Editing a nanobody against an acyl carrier protein

The target is an acyl carrier protein from the Microgenomates group: MNTLNQLTPQEQRIIEIISSHFGLDKENVTPASDLVDDLNLQPLELVDLTETLNQKLDINLDTAEASQWKTILDIVHSVMENGDPIKIQANQVNE

The starting nanobody, numbered sequentially like the target: QVQLQESGGGLVQAGGSLRLSCAASGNTSSNYARGWYRQAPGKEREFVAAISRHGAKFYADSVKGRFTISRDNAKNTVYLQMNSLKPEDTAVYYCASNHKKYWGQGTQVTVSS

Co-folded model of the target and the binder:
Amino acid sequence: MNTLNQLTPQEQRIIEIISSHFGLDKENVTPASDLVDDLNLQPLELVDLTETLNQKLDINLDTAEASQWKTILDIVHSVMENGDPIKIQANQVNE
Amino acid sequence: QVQLQESGGGLVQAGGSLRLSCAASGNTSSNYARGWYRQAPGKEREFVAAISRHGAKFYADSVKGRFTISRDNAKNTVYLQMNSLKPEDTAVYYCASNHKKYWGQGTQVTVSS
């Protein structure tokens, strides 16, 4: 029941958006989850996710990056590199 | 329940152009990302280009600047404009939808040197 307690608020917010976008049970989505092998997500399916992340987090991910993602952690790192960590957390608070 | 049909392939000389089309039919009420893959003889299928449901475009490095993907949502059709074609572009080109991973039957593109 506490597997998500060890994630930063920013990481948890990003995983919630990903899980909601694909209709995944967020309890089964971890940073180590393999997009293809564990979640059955292919590069084509990740294209719309980048639009969702950019819109919800007010960032500008390079859509070319989606072809290089292998794990949930890769997506998290891309978001963190392209966003302000305080702004990502504040967006969750200011909703 | 989505059916995808490619057209527009053929034989062209290096430096030439082709435009591929991919028409979708069946249960297309959800608008998903669409894309193109290609497979040369003896090689694995590789990603070429994608377009999101809202029109964001995405290309493999090997085709950037030469290929352009577009979509006409009213016709449920995606296009791949291929310019400055090279012999290494020779392959069967498949269109794909990310909804349930539907694939077309493929269209042959052959670029002669």

Every structure and binding effect described here is a computational prediction, not a measurement.

Swap in A33R/R53N/F58H and the nanobody ends up a weaker predicted binder. These edits to the CDR1 and CDR2 loops change both charge and shape, but neither the mutant nor the starting design has a reliable pose, so contacts can't explain the result. The starting design remains the baseline.

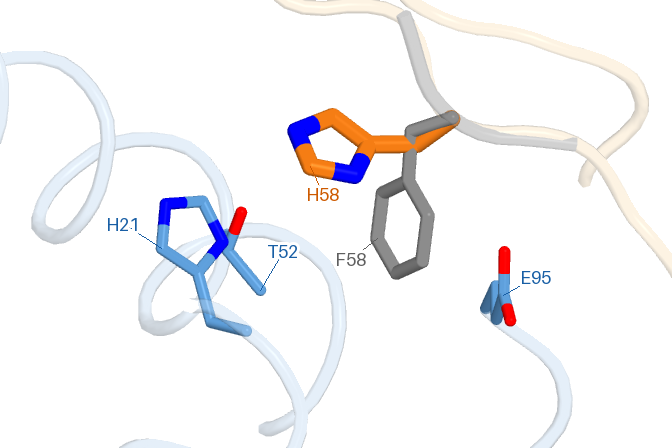
F58H near target H21, T52 and E95, with the old binder laid onto the new pose, the old side chain gray, the new one orange and target residues blue. In every panel, a dashed line is a polar contact in that particular model; a bond that most other predictions lack is treated as absent in the text.

The mutant A56L/K57T/N98P seems, in the prediction, to help binding enormously, and it becomes the baseline. A definite pose now appears. Binder L56 lies against target V47, T50, E51 and T63, while T57 grazes target T63 and P98, in CDR3, rests on target L44. Leucine and proline plausibly supply nonpolar surface to cover this helical face, though the three edits share the credit.

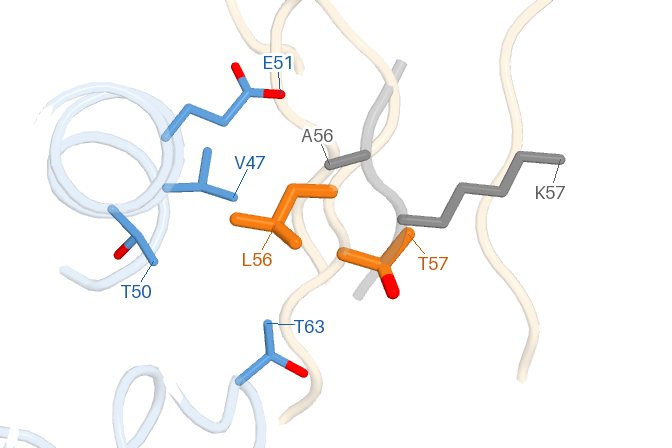
A56L and K57T beside target V47, T50, E51 and T63.

With F58L/P98E/K100P, predicted affinity falls, and the edits are dropped. Binder F58 spans target P43, L46, V47, T50, T63, A66 and S67, whereas leucine keeps only V47, T63 and S67. Binder E98 still meets target L44 but puts its negative charge close to target E45, a likely source of repulsion. P100 gives up the lysine's faint contact with that same glutamate.

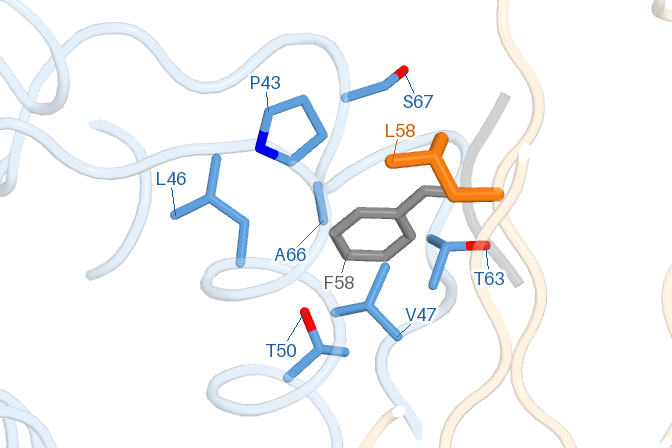
F58L among target P43, L46, V47, T50, T63, A66 and S67.

Consider H54R/F58L/P98G, which tends to worsen modelled binding and is set aside. Binder R54 reaches target Q55 but trades the histidine's side-chain hydrogen bond to target E51 for a backbone one. L58 covers only target V47 and T63, and G98 merely brushes target L44 and E45. Binder H99 also loses its hold on E45, so removing the rigid proline may have loosened CDR3.

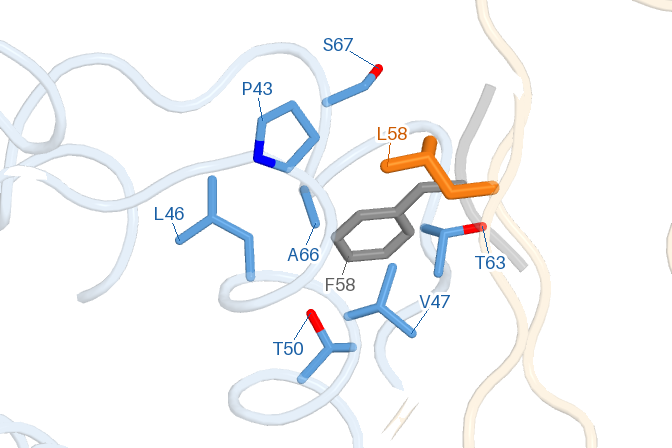
F58L facing target P43, L46, V47, T50, T63, A66 and S67.

For R34S/I51N/L56I, the computed change in binding is a decrease, and the baseline stands. Binder positions 34 and 51 hardly touch the target before or after. I56 keeps target V47 and T50 but exchanges E51 and T63 for D62. Isoleucine branches closer to the backbone than leucine and may fit this spot less well, although the polar N51 could also disturb the nanobody's own packing.

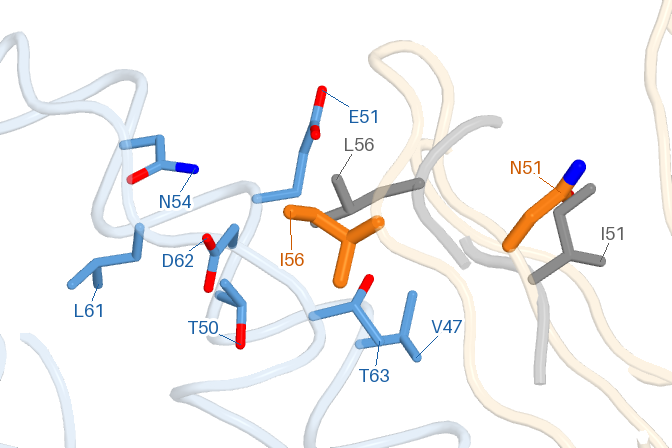
L56I and I51N with target V47, T50, E51, N54, L61, D62 and T63.

Swap in Y59L/A96D and the expected result is a far weaker binder with no dependable pose, so neither edit stays. In the baseline, the backbone of binder Y59 hydrogen bonds to target S67, and A96 sits at the edge of target L44. An aspartate beside that greasy side chain would be costly to shield from water, and the tyrosine may help support CDR2.

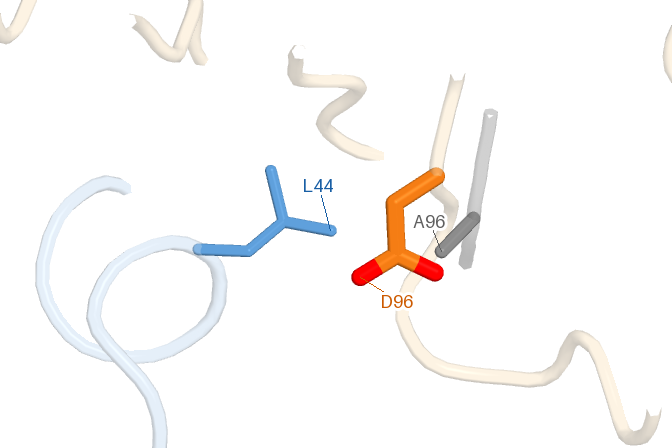
A96D next to target L44.

The pair A33R/Y59F seems to hurt predicted binding badly and is discarded too. Binder A33 lies just within reach of target L44, V47 and D48. Arginine might look like a partner for the aspartate, but there may be no room for it. Y59F removes only a hydroxyl, yet with no trustworthy pose for the mutant, it can't be cleared of blame.

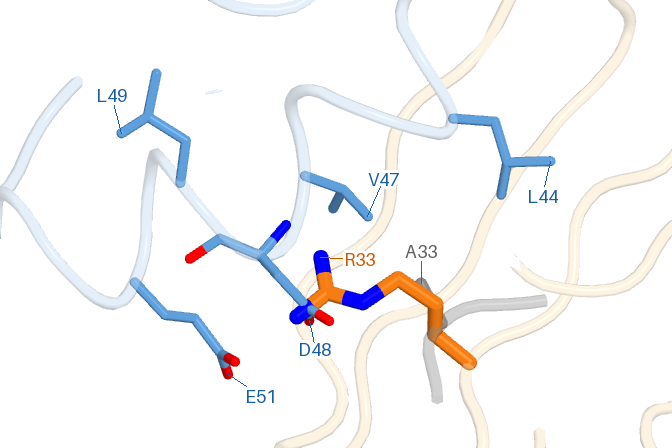
A33R near target L44, V47, D48, L49 and E51, with the mutant laid onto the earlier design's pose.

With F58L/H99L, predicted affinity rises, and both edits join the baseline. Binder L58 covers less than the phenylalanine but holds target P43, V47, T63 and S67. L99 keeps the histidine's packing against target F22 and E45 and its backbone hydrogen bond to E45, and a nonpolar side chain may suit the F22 ring better.

The surroundings shift too. Binder R53 and T57 gain backbone hydrogen bonds to target E51 and T63, and A33 settles against target D48. Meanwhile, binder Y37 loses its bond to target Q42, and S52 leaves target V47 and D48. Since F58L also appears in two weaker mutants, its value may depend on the edits that accompany it.

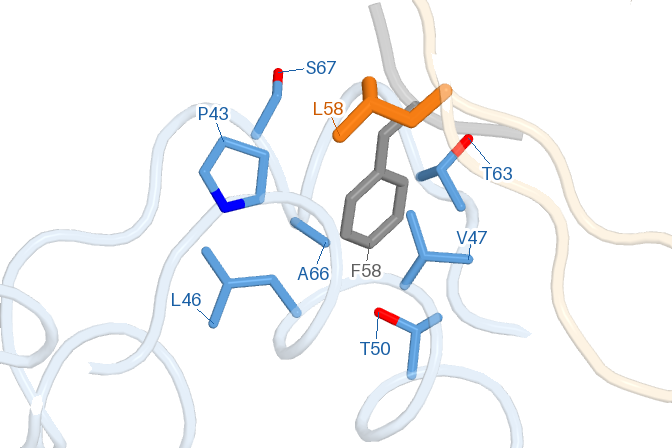
F58L alongside target P43, L46, V47, T50, T63, A66 and S67.

Consider A33V/R34K/R53S/L58G, which sharply worsens modelled binding and is not kept. No convincing pose survives. Glycine removes the whole side chain that binder L58 lays across target P43, V47, T63 and S67, while valine adds bulk where binder A33 already meets target D48. Either could upset the fit.

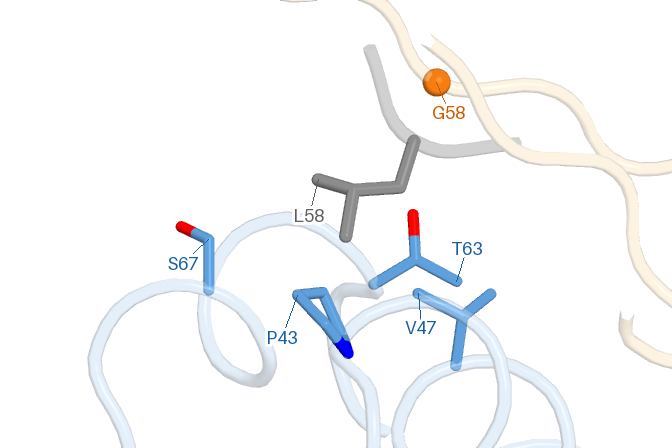
L58G with target P43, V47, T63 and S67.

For A50G/L58H/S97D/L99Y, the computed change is a large decrease, leaving the baseline in place. The pose again becomes uncertain. Binder A50 gives up the methyl group that meets target L44 and V47, H58 brings polarity to a largely nonpolar patch, and D97 adds negative charge near target E45. Y99 also needs more room beside target F22. Several of these could contribute.

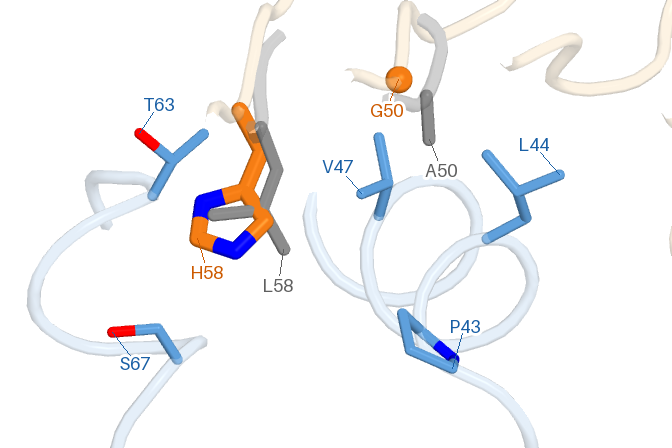
L58H and A50G near target P43, L44, V47, T63 and S67.

Swap in R53L/T57S/P98G and the nanobody ends up a weaker binder in the model, so the edits are dropped. Binder L53 loses the backbone hydrogen bond to target E51, though S57 keeps its own to target T63. Where P98 presses on target L44 and D48, glycine only skims the surface. Binder L99 also slips off target F22, again suggesting that the proline helps position its neighbor.

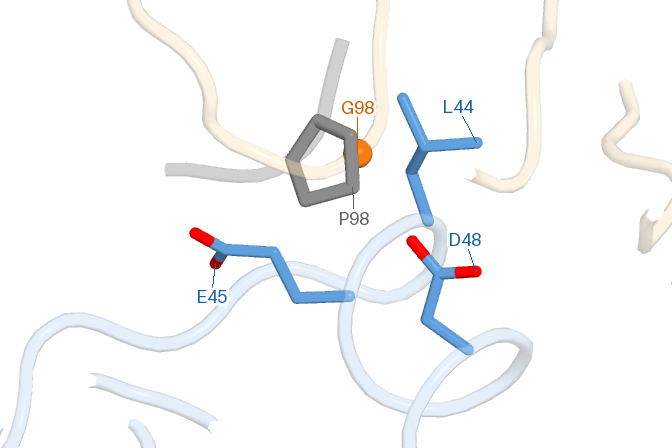
P98G beside target L44, E45 and D48.

The mutant I51T/L56A seems very damaging to predicted binding and is passed over. Binder position 51 grazes target V47 with either side chain. The visible change is at binder position 56, where leucine covers target T50, E51 and T63 but alanine scarcely reaches T63. That lost packing is the likeliest cause.

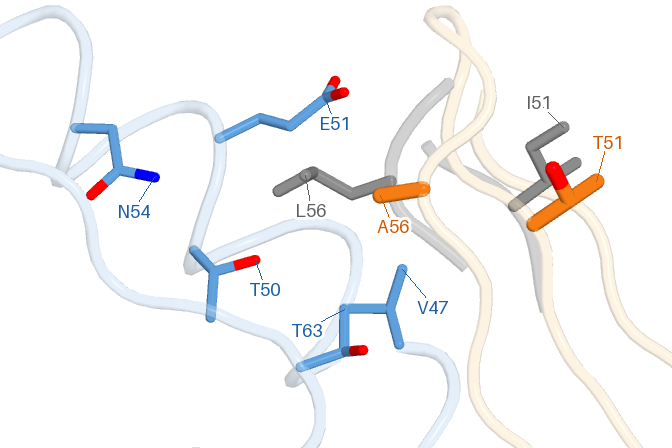
L56A and I51T with target V47, T50, E51, N54 and T63.

With R34E/S52H/K100H, predicted affinity falls steeply, and the baseline is unchanged. Binder H52 still touches target E51 but lacks the serine's hydrogen bond, and the backbone bonds from binder R53 and H54 to E51 vanish too. The larger ring probably disrupts the loop's grip on that glutamate. The other two edits remove positive charge near an acidic surface, which may add to the cost.

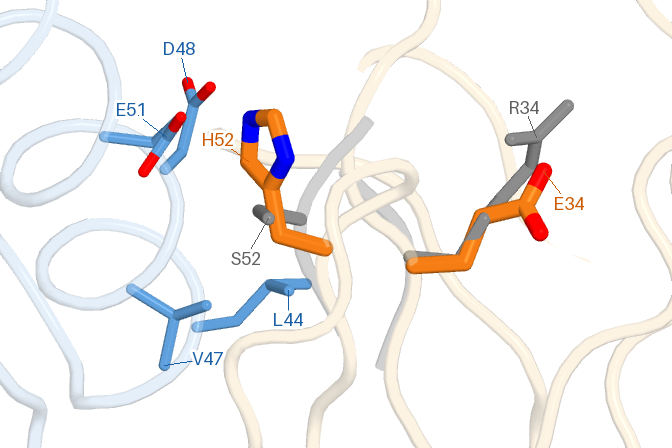
S52H and R34E near target L44, V47, D48 and E51.

Consider S30T/Y32G/H54Q/K100G, which tends to improve modelled binding and becomes the baseline. Binder positions 30 and 32 have no lasting target contact before or after, and position 100 still just brushes target E45. Q54 retains the packing and backbone hydrogen bond to target E51 but loses the histidine's side-chain bond. The contacts don't explain the gain, though the new glycines might let the loops settle more easily.

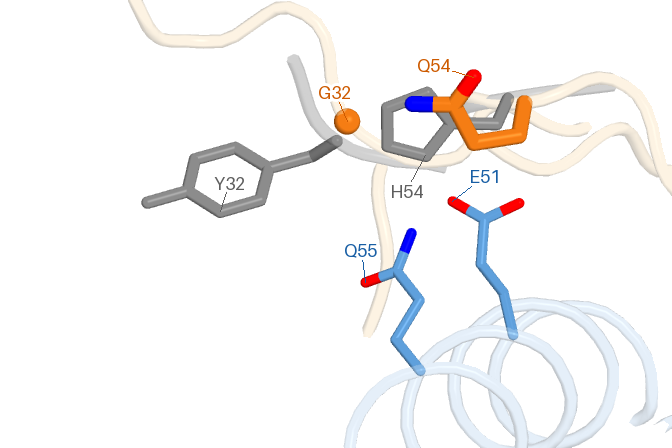
H54Q and Y32G with target E51 and Q55.

For L56A/L99D, the computed change is a large decrease, and neither edit carries forward. Binder A56 keeps only target T63, abandoning T50 and E51. D99 loses both target F22 and the backbone hydrogen bond to E45, whose charge probably repels it. Nearby, binder T57 and L58 let go of target T63. Nonpolar packing is thus lost from both CDR2 and CDR3.

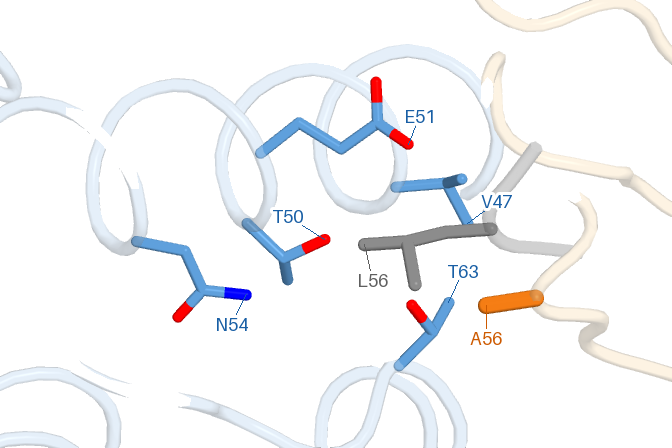
L56A facing target V47, T50, E51, N54 and T63.

Swap in A96G/P98L/L99D/G100D and the predicted binder is far weaker, so the baseline holds. Binder G96 still grazes target L44, and L98 keeps the proline's contacts with target L44, E45 and D48. D99 and D100, however, make no stable contact at all. This looks like an acidic loop pulling away from an acidic surface, giving up target F22 as it goes.

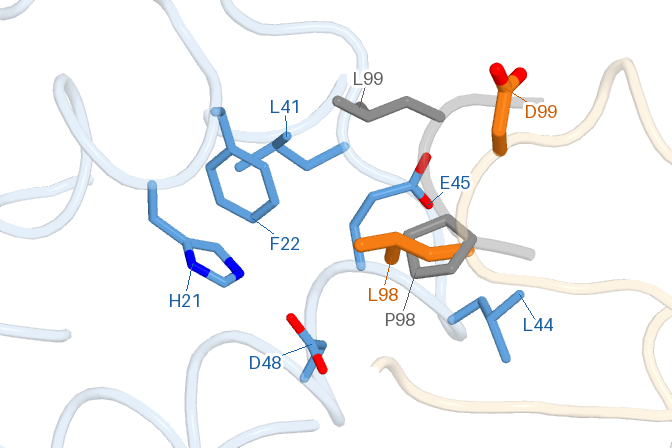
P98L and L99D near target H21, F22, L41, L44, E45 and D48.

The mutant R34K/L58V/L99F seems to hurt binding in the prediction and is not adopted. Binder F99 preserves the leucine's contacts with target F22 and E45, and K34 stays at the margin of target L44. The shorter V58 reaches only target P43, losing V47, T63 and S67, and binder A50 also leaves V47. The contacts point to position 58, where being nonpolar may not be enough without sufficient length.

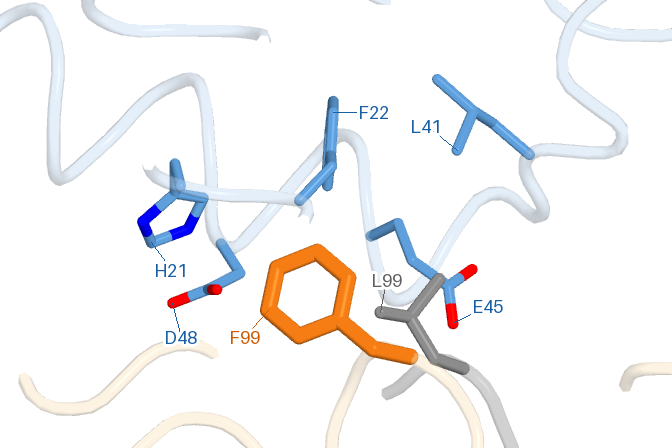
L99F with target H21, F22, L41, E45 and D48.

With G35P/R53I/G55V/L56Y, predicted affinity drops sharply, and the edits are rejected. The mutant has no credible pose. Proline and valine restrict the backbone where binder G35 and G55 allow it freedom, possibly distorting the fold or the CDR2 turn by target E51. Tyrosine may also be too large for the spot binder L56 fills between target T50, E51 and T63.

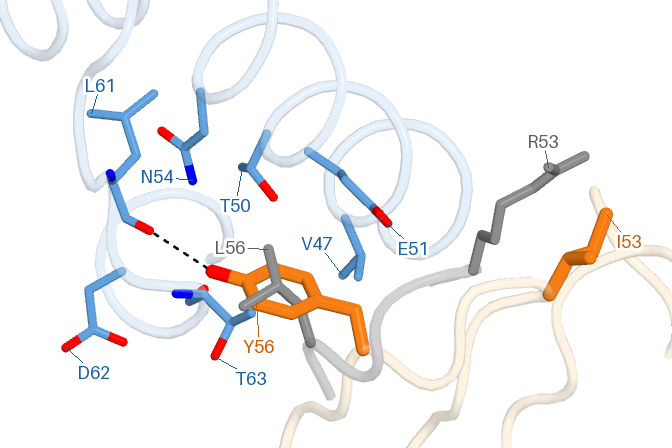
L56Y and R53I near target V47, T50, E51, N54, L61, D62 and T63.

The best design overall carries S30T/Y32G/H54Q/A56L/K57T/F58L/N98P/H99L/K100G. It has a confidently modelled interface and is predicted to bind far better than the start: QVQLQESGGGLVQAGGSLRLSCAASGNTSTNGARGWYRQAPGKEREFVAAISRQGLTLYADSVKGRFTISRDNAKNTVYLQMNSLKPEDTAVYYCASPLGKYWGQGTQVTVSS

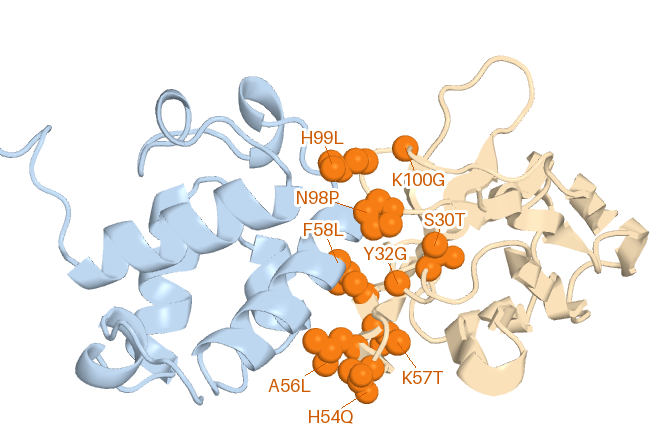
The final complex, with the target pale blue, the binder pale orange and side chains that differ from the start as orange spheres.

The predictions favor a binder that covers this target's nonpolar patches and meets its glutamates with hydrogen bonds. Binder L56 lies across target T50, E51 and T63, and L58 across target P43, V47, T63 and S67. Leucine's reach appears to suit both, with phenylalanine also workable at 58. In CDR3, the favored pair is a rigid P98 against target L44, E45 and D48 and a nonpolar L99 against target F22. Small binder residues A33 and A50 fit against target D48 and L44/V47 respectively, while framework Y37 and F47 cover target L44 and P43.

The polar anchor is target E51, held by the small hydroxyl side chain of binder S52 and the backbones of R53 and Q54. The backbones of binder T57 and L99 add bonds to target T63 and E45.

The predictions disfavor acidic residues at binder positions 96 to 100, alanine at 56, short or polar side chains at 58, glycine at 98, added bulk at 33 or 52, and replacing Y59. Because every mutant combines edits, these are patterns across designs and not isolated effects of single residues.